Engineer: How can one binder suit a surface that mixes exposed nonpolar side chains, backbone groups and charges of both signs? That is the problem posed by this Mss4-like protein from Trichosporonaceae, and our candidate is a 78-residue minibinder.

Target: MEGLPAGYSQSDIMAALAAASQRPKPPTSSFADHSKHDLTVSGSFDGVPINARRLVCPRDGCGCVIVGPKVASWEECEGAILPHDATPFPPPGNTAYWRVDGGPYAFDNIGFSRNVDATLPAGAPGAGGKVKWLICAECDIGPIGWTTEGGQSSWVAADRVRYGEAPTPTSK

Starting binder: QEEFTEEERQFLESMRRQLEEFREELERQGGSPTAQAILAAMFLERQARNIYRHDPDVIPVSEEAVERILEALREELQ

The two are predicted to dock like this:
């Protein structure tokens, strides 16, 4: 109800929604399909690799954009940081993370766990304080990462998101 | 003149970029200009509401500021 565009007939609105629900979503790919080189470009700030592609919700049928291109920095961390029991994700191993700075506005779409403080393993980025799990705000799948208290820095597991289309052709 | 705090400006810029990317996708898929405008407007409403859905205490942009940002972006859709 709220948020429906003004100035359009209800018939036009219903037709637009029906057509949108039938359209195929843009293609996405898994972390396993890529090398680090495929997923990163050089960041201008200090040369730290940043994401070349959108980070997209991992749930089939959702496809919302979590992080747009050139927002998150590539980091690698040893050890199992995110839980996997009672999650749709495989057991964690050594994996890459996308560090997102600048608070929640750096995300295109993200949710935070409520009333649950997580404890990270010693040595994990952001360990030593309270953290919240990250979830998709659209469909609630998670945890896909964590954020520090206050939300200034967050980490998204590279193997818990899907990836959008390739940037401008690298083969040419 | 419109003035936004730094946090409001970050939100506005994030939403503007998301809108532009969404509109480019709608254009690639075709459809009528009316349907594209409706879907873009609804996209804005959905994305802004999602930020508040899970933890409003983390998001220091008021609902009034979100409405100002949405109104500015709706004008850009024209």
């Amino acid at each position: 109800m709220e948020g429906l565009p003004a100035g359009y007939s209800q018939s036009d609105i219903m037709a637009a929604l029906a057509a949108a629900s039938q359209r195929p979503k843009p293609p996405t790919s898994s972390f396993a399909d890529h090398s680090k080189h495929d997923l990163t470009v050089s960041g201008s700030f200090d040369g730290v690799p940043i994401n070349a592609r959108r980070l997209v919700c991992p749930r089939d049928g959702c496809g919302c954009v979590i992080v747009g291109p050139k927002v998150a920095s590539w980091e690698e961390c040893e050890g199992a940081i995110l839980p996997h029991d009672a999650t749709p994700f495989p057991p964690p191993g050594n994996t890459a993370y996308w560090r997102v700075d600048g608070g929640p506005y750096a995300f295109d779409n993200i949710g935070f766990s409520r009333n649950v403080d997580a404890t990270l393993p010693a040595g994990a980025p952001g360990a030593g304080g309270k953290v919240k799990w990250l979830i998709c705000a659209e469909c609630d799948i998670g945890p896909i990462g964590w954020t520090t208290e206050g939300g200034q820095s967050s980490w998204v597991a590279a193997d818990r998101v899907r990836y959008g289309e390739a940037p401008t052709p690298t083969s040419k | 003149q419109e003035e936004f705090t730094e946090e409001e400006r970050q939100f506005l810029e994030s939403m503007r970029r998301q809108l532009e990317e969404f509109r480019e996708e709608l254009e690639r898929q075709g459809g009528s200009p009316t349907a594209q405008a409706i879907l873009a407007a609804m996209f804005l409403e959905r994305q802004a509401r999602n930020i508040y859905r899970h933890d409003p205490d983390v998001i220091p942009v008021s609902e009034e500021a979100v409405e100002r940002i949405l109104e500015a972006l709706r004008e850009e859709l024209q």

Analyst: It has to cover the nonpolar patches while giving partners to the polar groups it buries. All structures and binding effects here are computed estimates that only experiments could confirm. Each mutant is built on, and compared with, the best so far, the working design.

Engineer: What does N50R+H54G do in the binder's second helix?

Analyst: The pair is computed to be neutral, so neither stays. R50 turns a hydrogen bond with target E138 into a salt bridge and still lies against A137. G54 removes a side chain that only grazed the target.

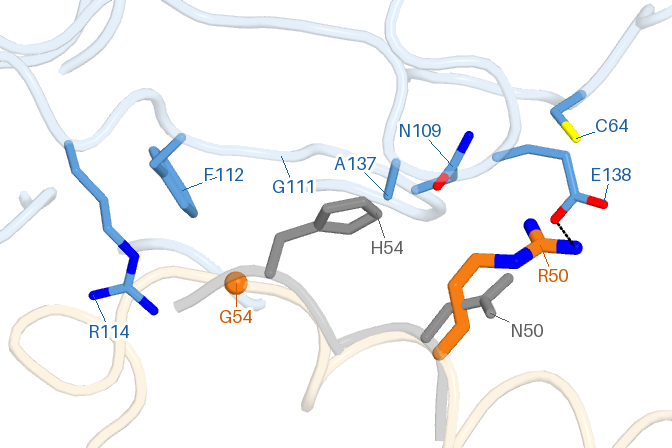
N50R+H54G near target A137, E138 and R114, with old side chains gray, new ones orange and target residues blue. These views use one predicted model apiece and draw its polar contacts as dashes; some don't hold up in repeat predictions, and the text doesn't count them.

Engineer: And Q10L+R17K, in the first helix?

Analyst: It is computed to be about neutral and is dropped. Q10 rested on target Y105 and R17 paired with target D108, but the mutant's placement is too uncertain to say what replaces those contacts.

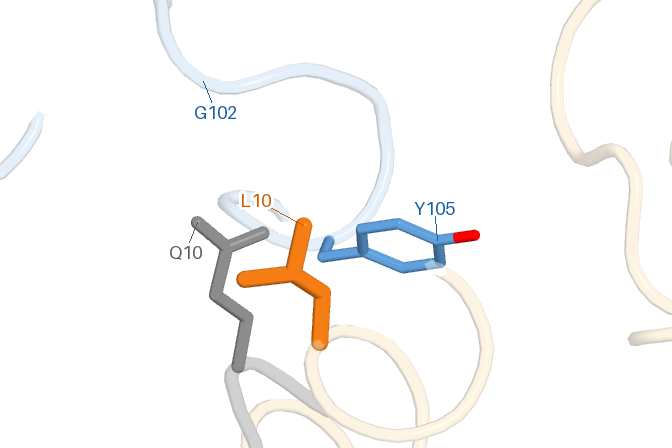
Q10L beside target G102 and Y105.

Engineer: What about E45D+H54K, in the second helix?

Analyst: Again the computed effect is neutral, and the starting design stands. Position 45 brushes target G3 with either acid, and K54 only skims target F112, so little seems gained or lost.

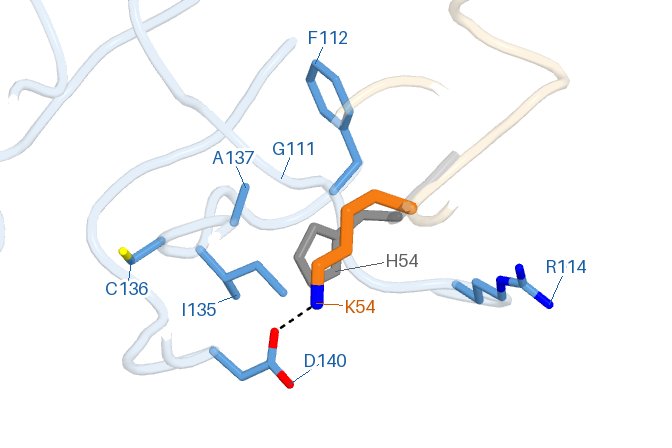
H54K near target F112, R114 and A137.

Engineer: How does Q10R+Q29D+N50K fare?

Analyst: It is computed to be favorable and becomes the working design. R10 stays on target Y105, while D29 converts simple contact with target R23 into a salt bridge. K50 bridges to target E138 and hydrogen-bonds to N109, and binder E25 picks up target R54. Better charge matching is a plausible cause, though no single mutation can take the credit.

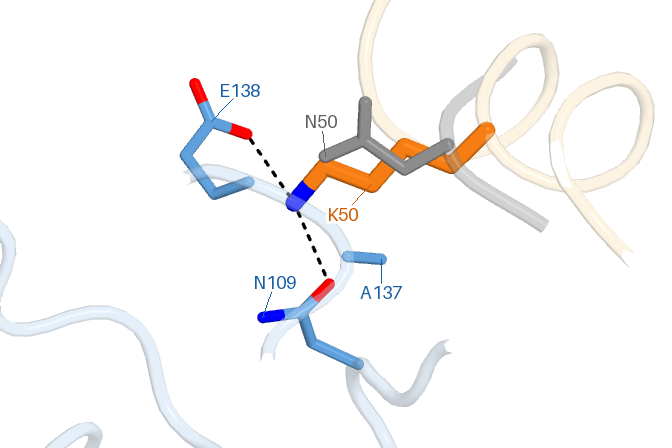
N50K with target N109, A137 and E138.

Engineer: What happens with E7D+E21R, along the first helix?

Analyst: Both carry forward, because the pair is computed to be favorable. E7 hardly reached target Y105, whereas D7 packs against it and forms a hydrogen bond. E21 sat near the like-charged target D108; R21 makes a salt bridge there, probably relieving repulsion, although it now neighbors the positive target R54. Binder R17 trades its D108 bridge for a bond to the Y105 backbone, and binder R10 bonds to the target's G102 backbone.

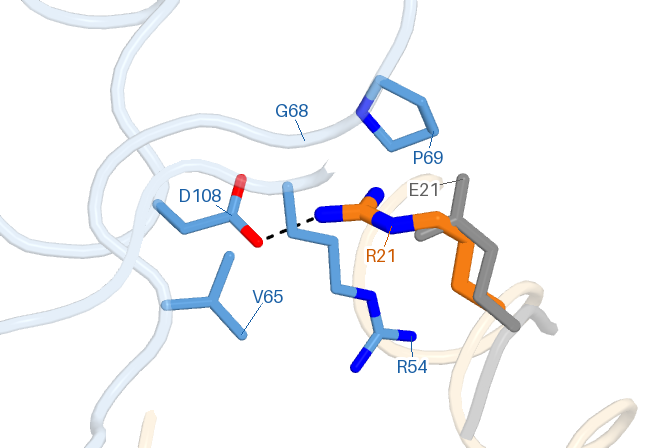
E21R with target R54 and D108.

Engineer: And E25D+A35S, one in each of those helices?

Analyst: This is computed to be favorable, and both are kept. D25 retains the bridge to target R54, and S35 sits on target A16 as alanine did. Binder S14 gains packing on target Y105 while binder R53 leaves target A137. These shifts do not clearly explain the gain.

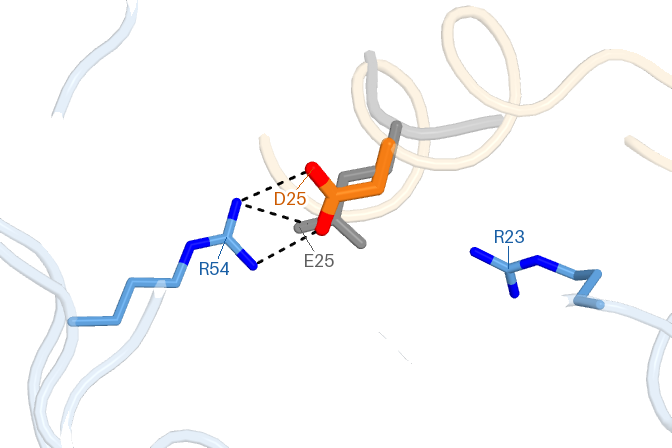
E25D near target R23 and R54.

Engineer: What comes of D7P+D25I+R53H?

Analyst: It is computed to be strongly unfavorable and is discarded. With no reliable pose, the reasons are inferred from chemistry. Proline cannot supply D7's side-chain hydrogen bond to target Y105 and may disturb the helix, while isoleucine cannot replace D25's bridge to target R54. Binder R53 had only slight contact with target R114 to lose.

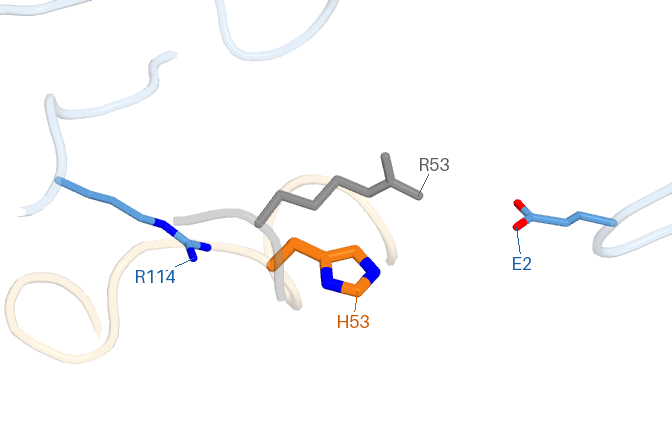
R53H near target E2 and R114, with the mutant laid onto the earlier design's pose.

Engineer: How about the second-helix neighbors E45Q+R46I?

Analyst: That combination is computed to be unfavorable, so the working design stands. R46 formed a salt bridge with target E138, whereas I46 finds no lasting partner. Q45 also loosens contact with target G3. The missing bridge is the likelier cost, but the two are not separated.

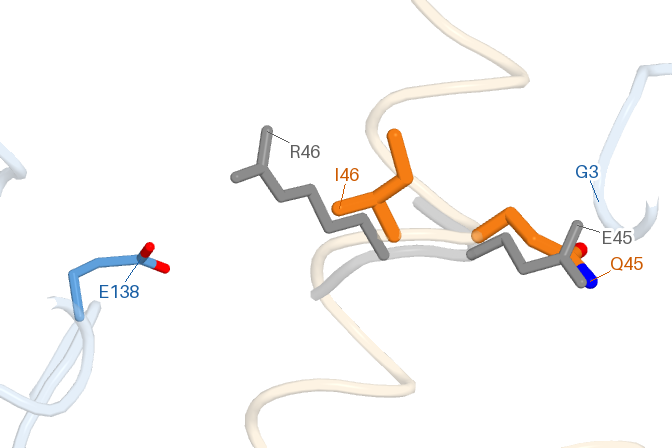
E45Q+R46I with target G3 and E138.

Engineer: Where does R10H+S35P+R53Y leave us?

Analyst: With the same working design, since it is computed to be unfavorable. H10 still lies on target Y105 but lacks arginine's bond to the G102 backbone. P35 keeps contact with target A16, yet binder T34 comes off target D12, perhaps because proline alters the start of the helix. Y53 holds no consistent contact.

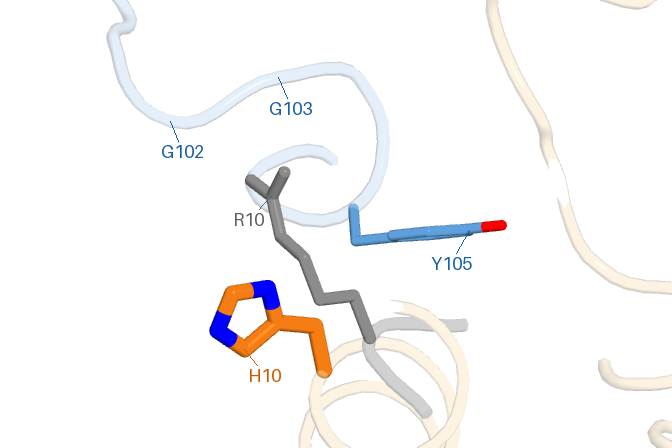
R10H beside target G102, G103 and Y105.

Engineer: What of D55N+L70I, in the loop after the second helix and in the third helix?

Analyst: The pair is computed to be strongly favorable and is adopted. D55 lay on target F112 and bridged to K132. N55 instead hydrogen-bonds to the backbone of target I110 and F112. An amide can both donate and accept hydrogen bonds, which may suit that strand better than a carboxylate. Binder Q18 and H54 also gain backbone bonds, to target F107 and A137, and binder I51 meets target N109. Position 70 has no stable target contact either way, so N55 is the more obvious explanation, but I70 could contribute through the fold.

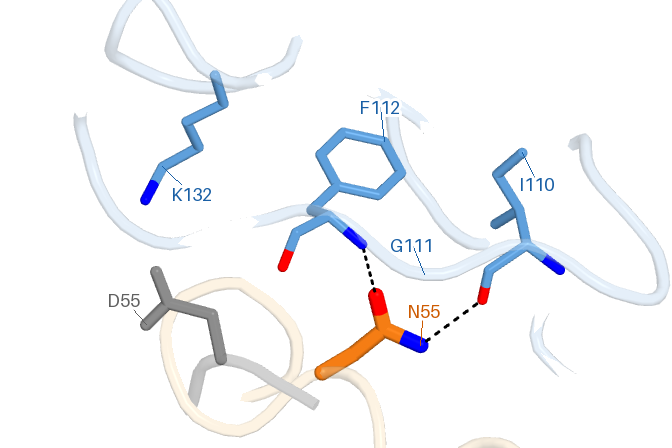
D55N with target I110, G111, F112 and K132.

Engineer: What does F22Y+T34I do, across the first two helices?

Analyst: It is computed to be unfavorable and is not retained. Y22 merely brushes target R23, where F22 had no regular partner. T34 touched target Y8 and D12, but I34 keeps only D12. Binder Q18, K50 and I51 also lose contacts, suggesting a wider shift in fit.

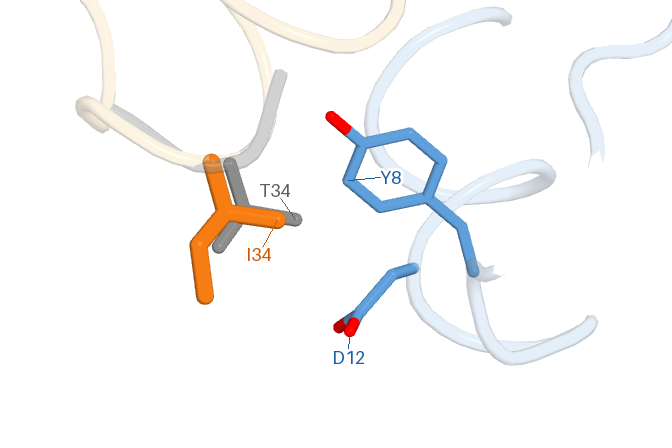
T34I beside target Y8 and D12.

Engineer: And G31I+T34I, which includes the loop between those helices?

Analyst: This too is computed to be unfavorable and is set aside. I31 adds packing on target A19 and R23 where glycine had none, and I34 keeps both of threonine's partners. However, binder D7, Q18 and I51 lose contacts. The loop may need glycine's flexibility.

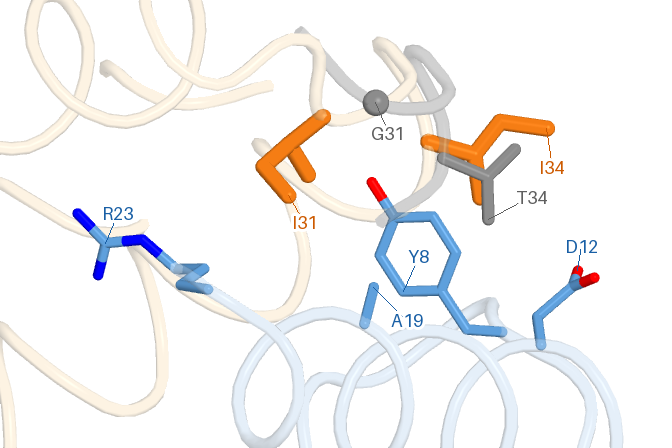
G31I+T34I with target Y8, D12, A19 and R23.

Engineer: How does T34I+H54K compare?

Analyst: It is computed to be neutral, so nothing changes. I34 still touches target Y8 and D12. K54 replaces histidine's hydrogen bonds to target A137 and D140 with a salt bridge to D140, while binder D57 loses its bridge to target K132. T34I can apparently be tolerated, so it cannot simply be blamed for the previous two results.

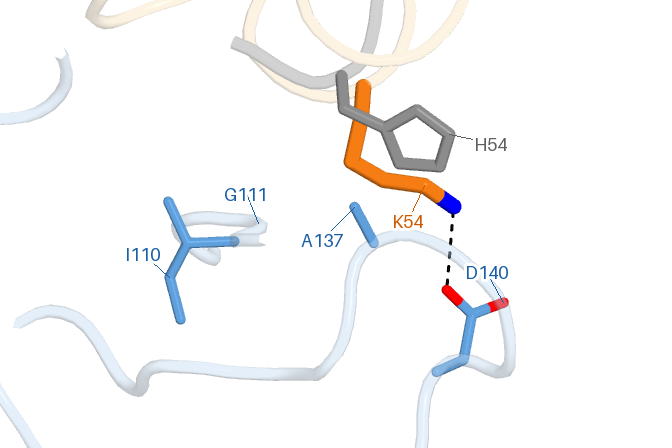
H54K near target A137 and D140.

Engineer: What about R21W+L26W, in the first helix?

Analyst: That is computed to be strongly unfavorable and is dropped. W21 lies against target D108 but cannot form arginine's salt bridge. W26 extends leucine's contact with target R23 to A19 and A20, yet binder D7, Q47 and V58 lose interactions. The extra bulk apparently does not compensate.

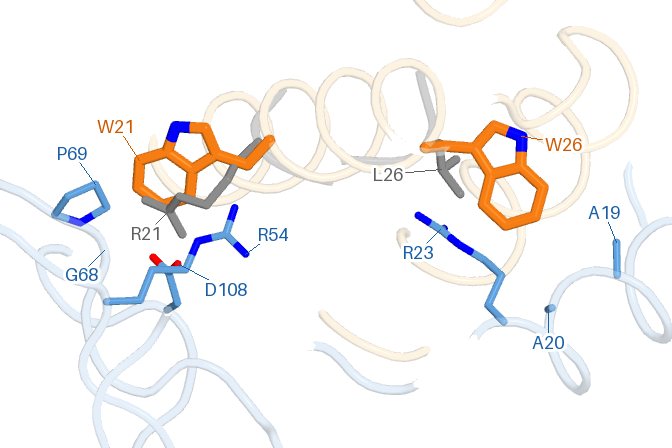
R21W+L26W with target A19, A20, R23, R54 and D108.

Engineer: And R21M+L26F, at the same positions?

Analyst: It is also computed to be strongly unfavorable and is not kept. M21 packs on target R54 and V65 with no bridge to D108, and F26 rests on target R23 as leucine did. Binder D7, Q18 and V58 lose contacts. Both mutants remove the charge at 21 and enlarge 26, so either change could be responsible.

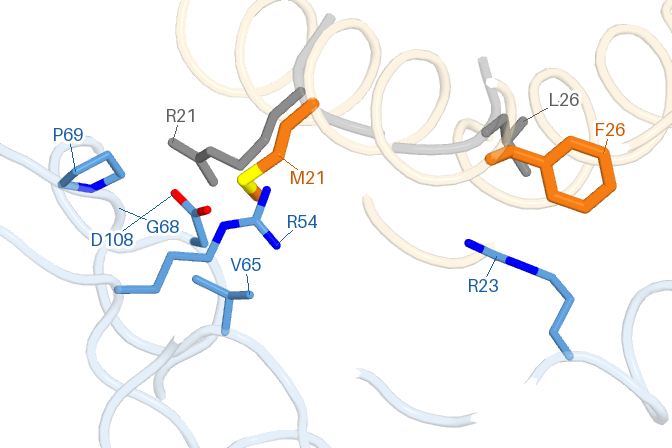
R21M+L26F with target R23, R54, V65 and D108.

Engineer: Which design comes out best overall?

Analyst: The one carrying E7D+Q10R+E21R+E25D+Q29D+A35S+N50K+D55N+L70I. Its predicted binding is far better than the start's, and its interface is modelled with confidence.

Final binder: QEEFTEDERRFLESMRRQLERFREDLERDGGSPTSQAILAAMFLERQARKIYRHNPDVIPVSEEAVERIIEALREELQ

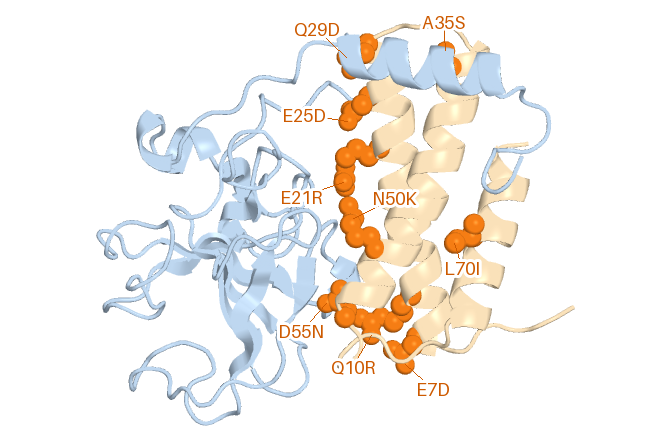
The final complex, with the target pale blue, the binder pale orange and side chains that differ from the start as orange spheres.

Engineer: So what does this target want from a binder?

Analyst: The predictions favor nonpolar coverage combined with well-placed polar groups. Binder I38, L39, A41 and M42 cover the target's P5, Y8 and I13-to-A20 surface, though they were never varied. Binder D7, R10, F11, S14 and I59 surround target Y105, and binder V58 lies on target P104 and F112.

They also favor acids at binder 25 and 29, facing target R54 and R23, and bases at binder 17 and 21 for target D108 and at 46 and 50 for target E138. Backbone hydrogen bonds look valuable too, especially from an amide at binder 55 to target I110 and F112.

The predictions argue against replacing salt-bridging residues with nonpolar ones, putting proline at binder 7 or 35, and adding bulk at 26 or 31. Each of those lessons rests on combined mutations, so it is firmer for the combination than for any one position.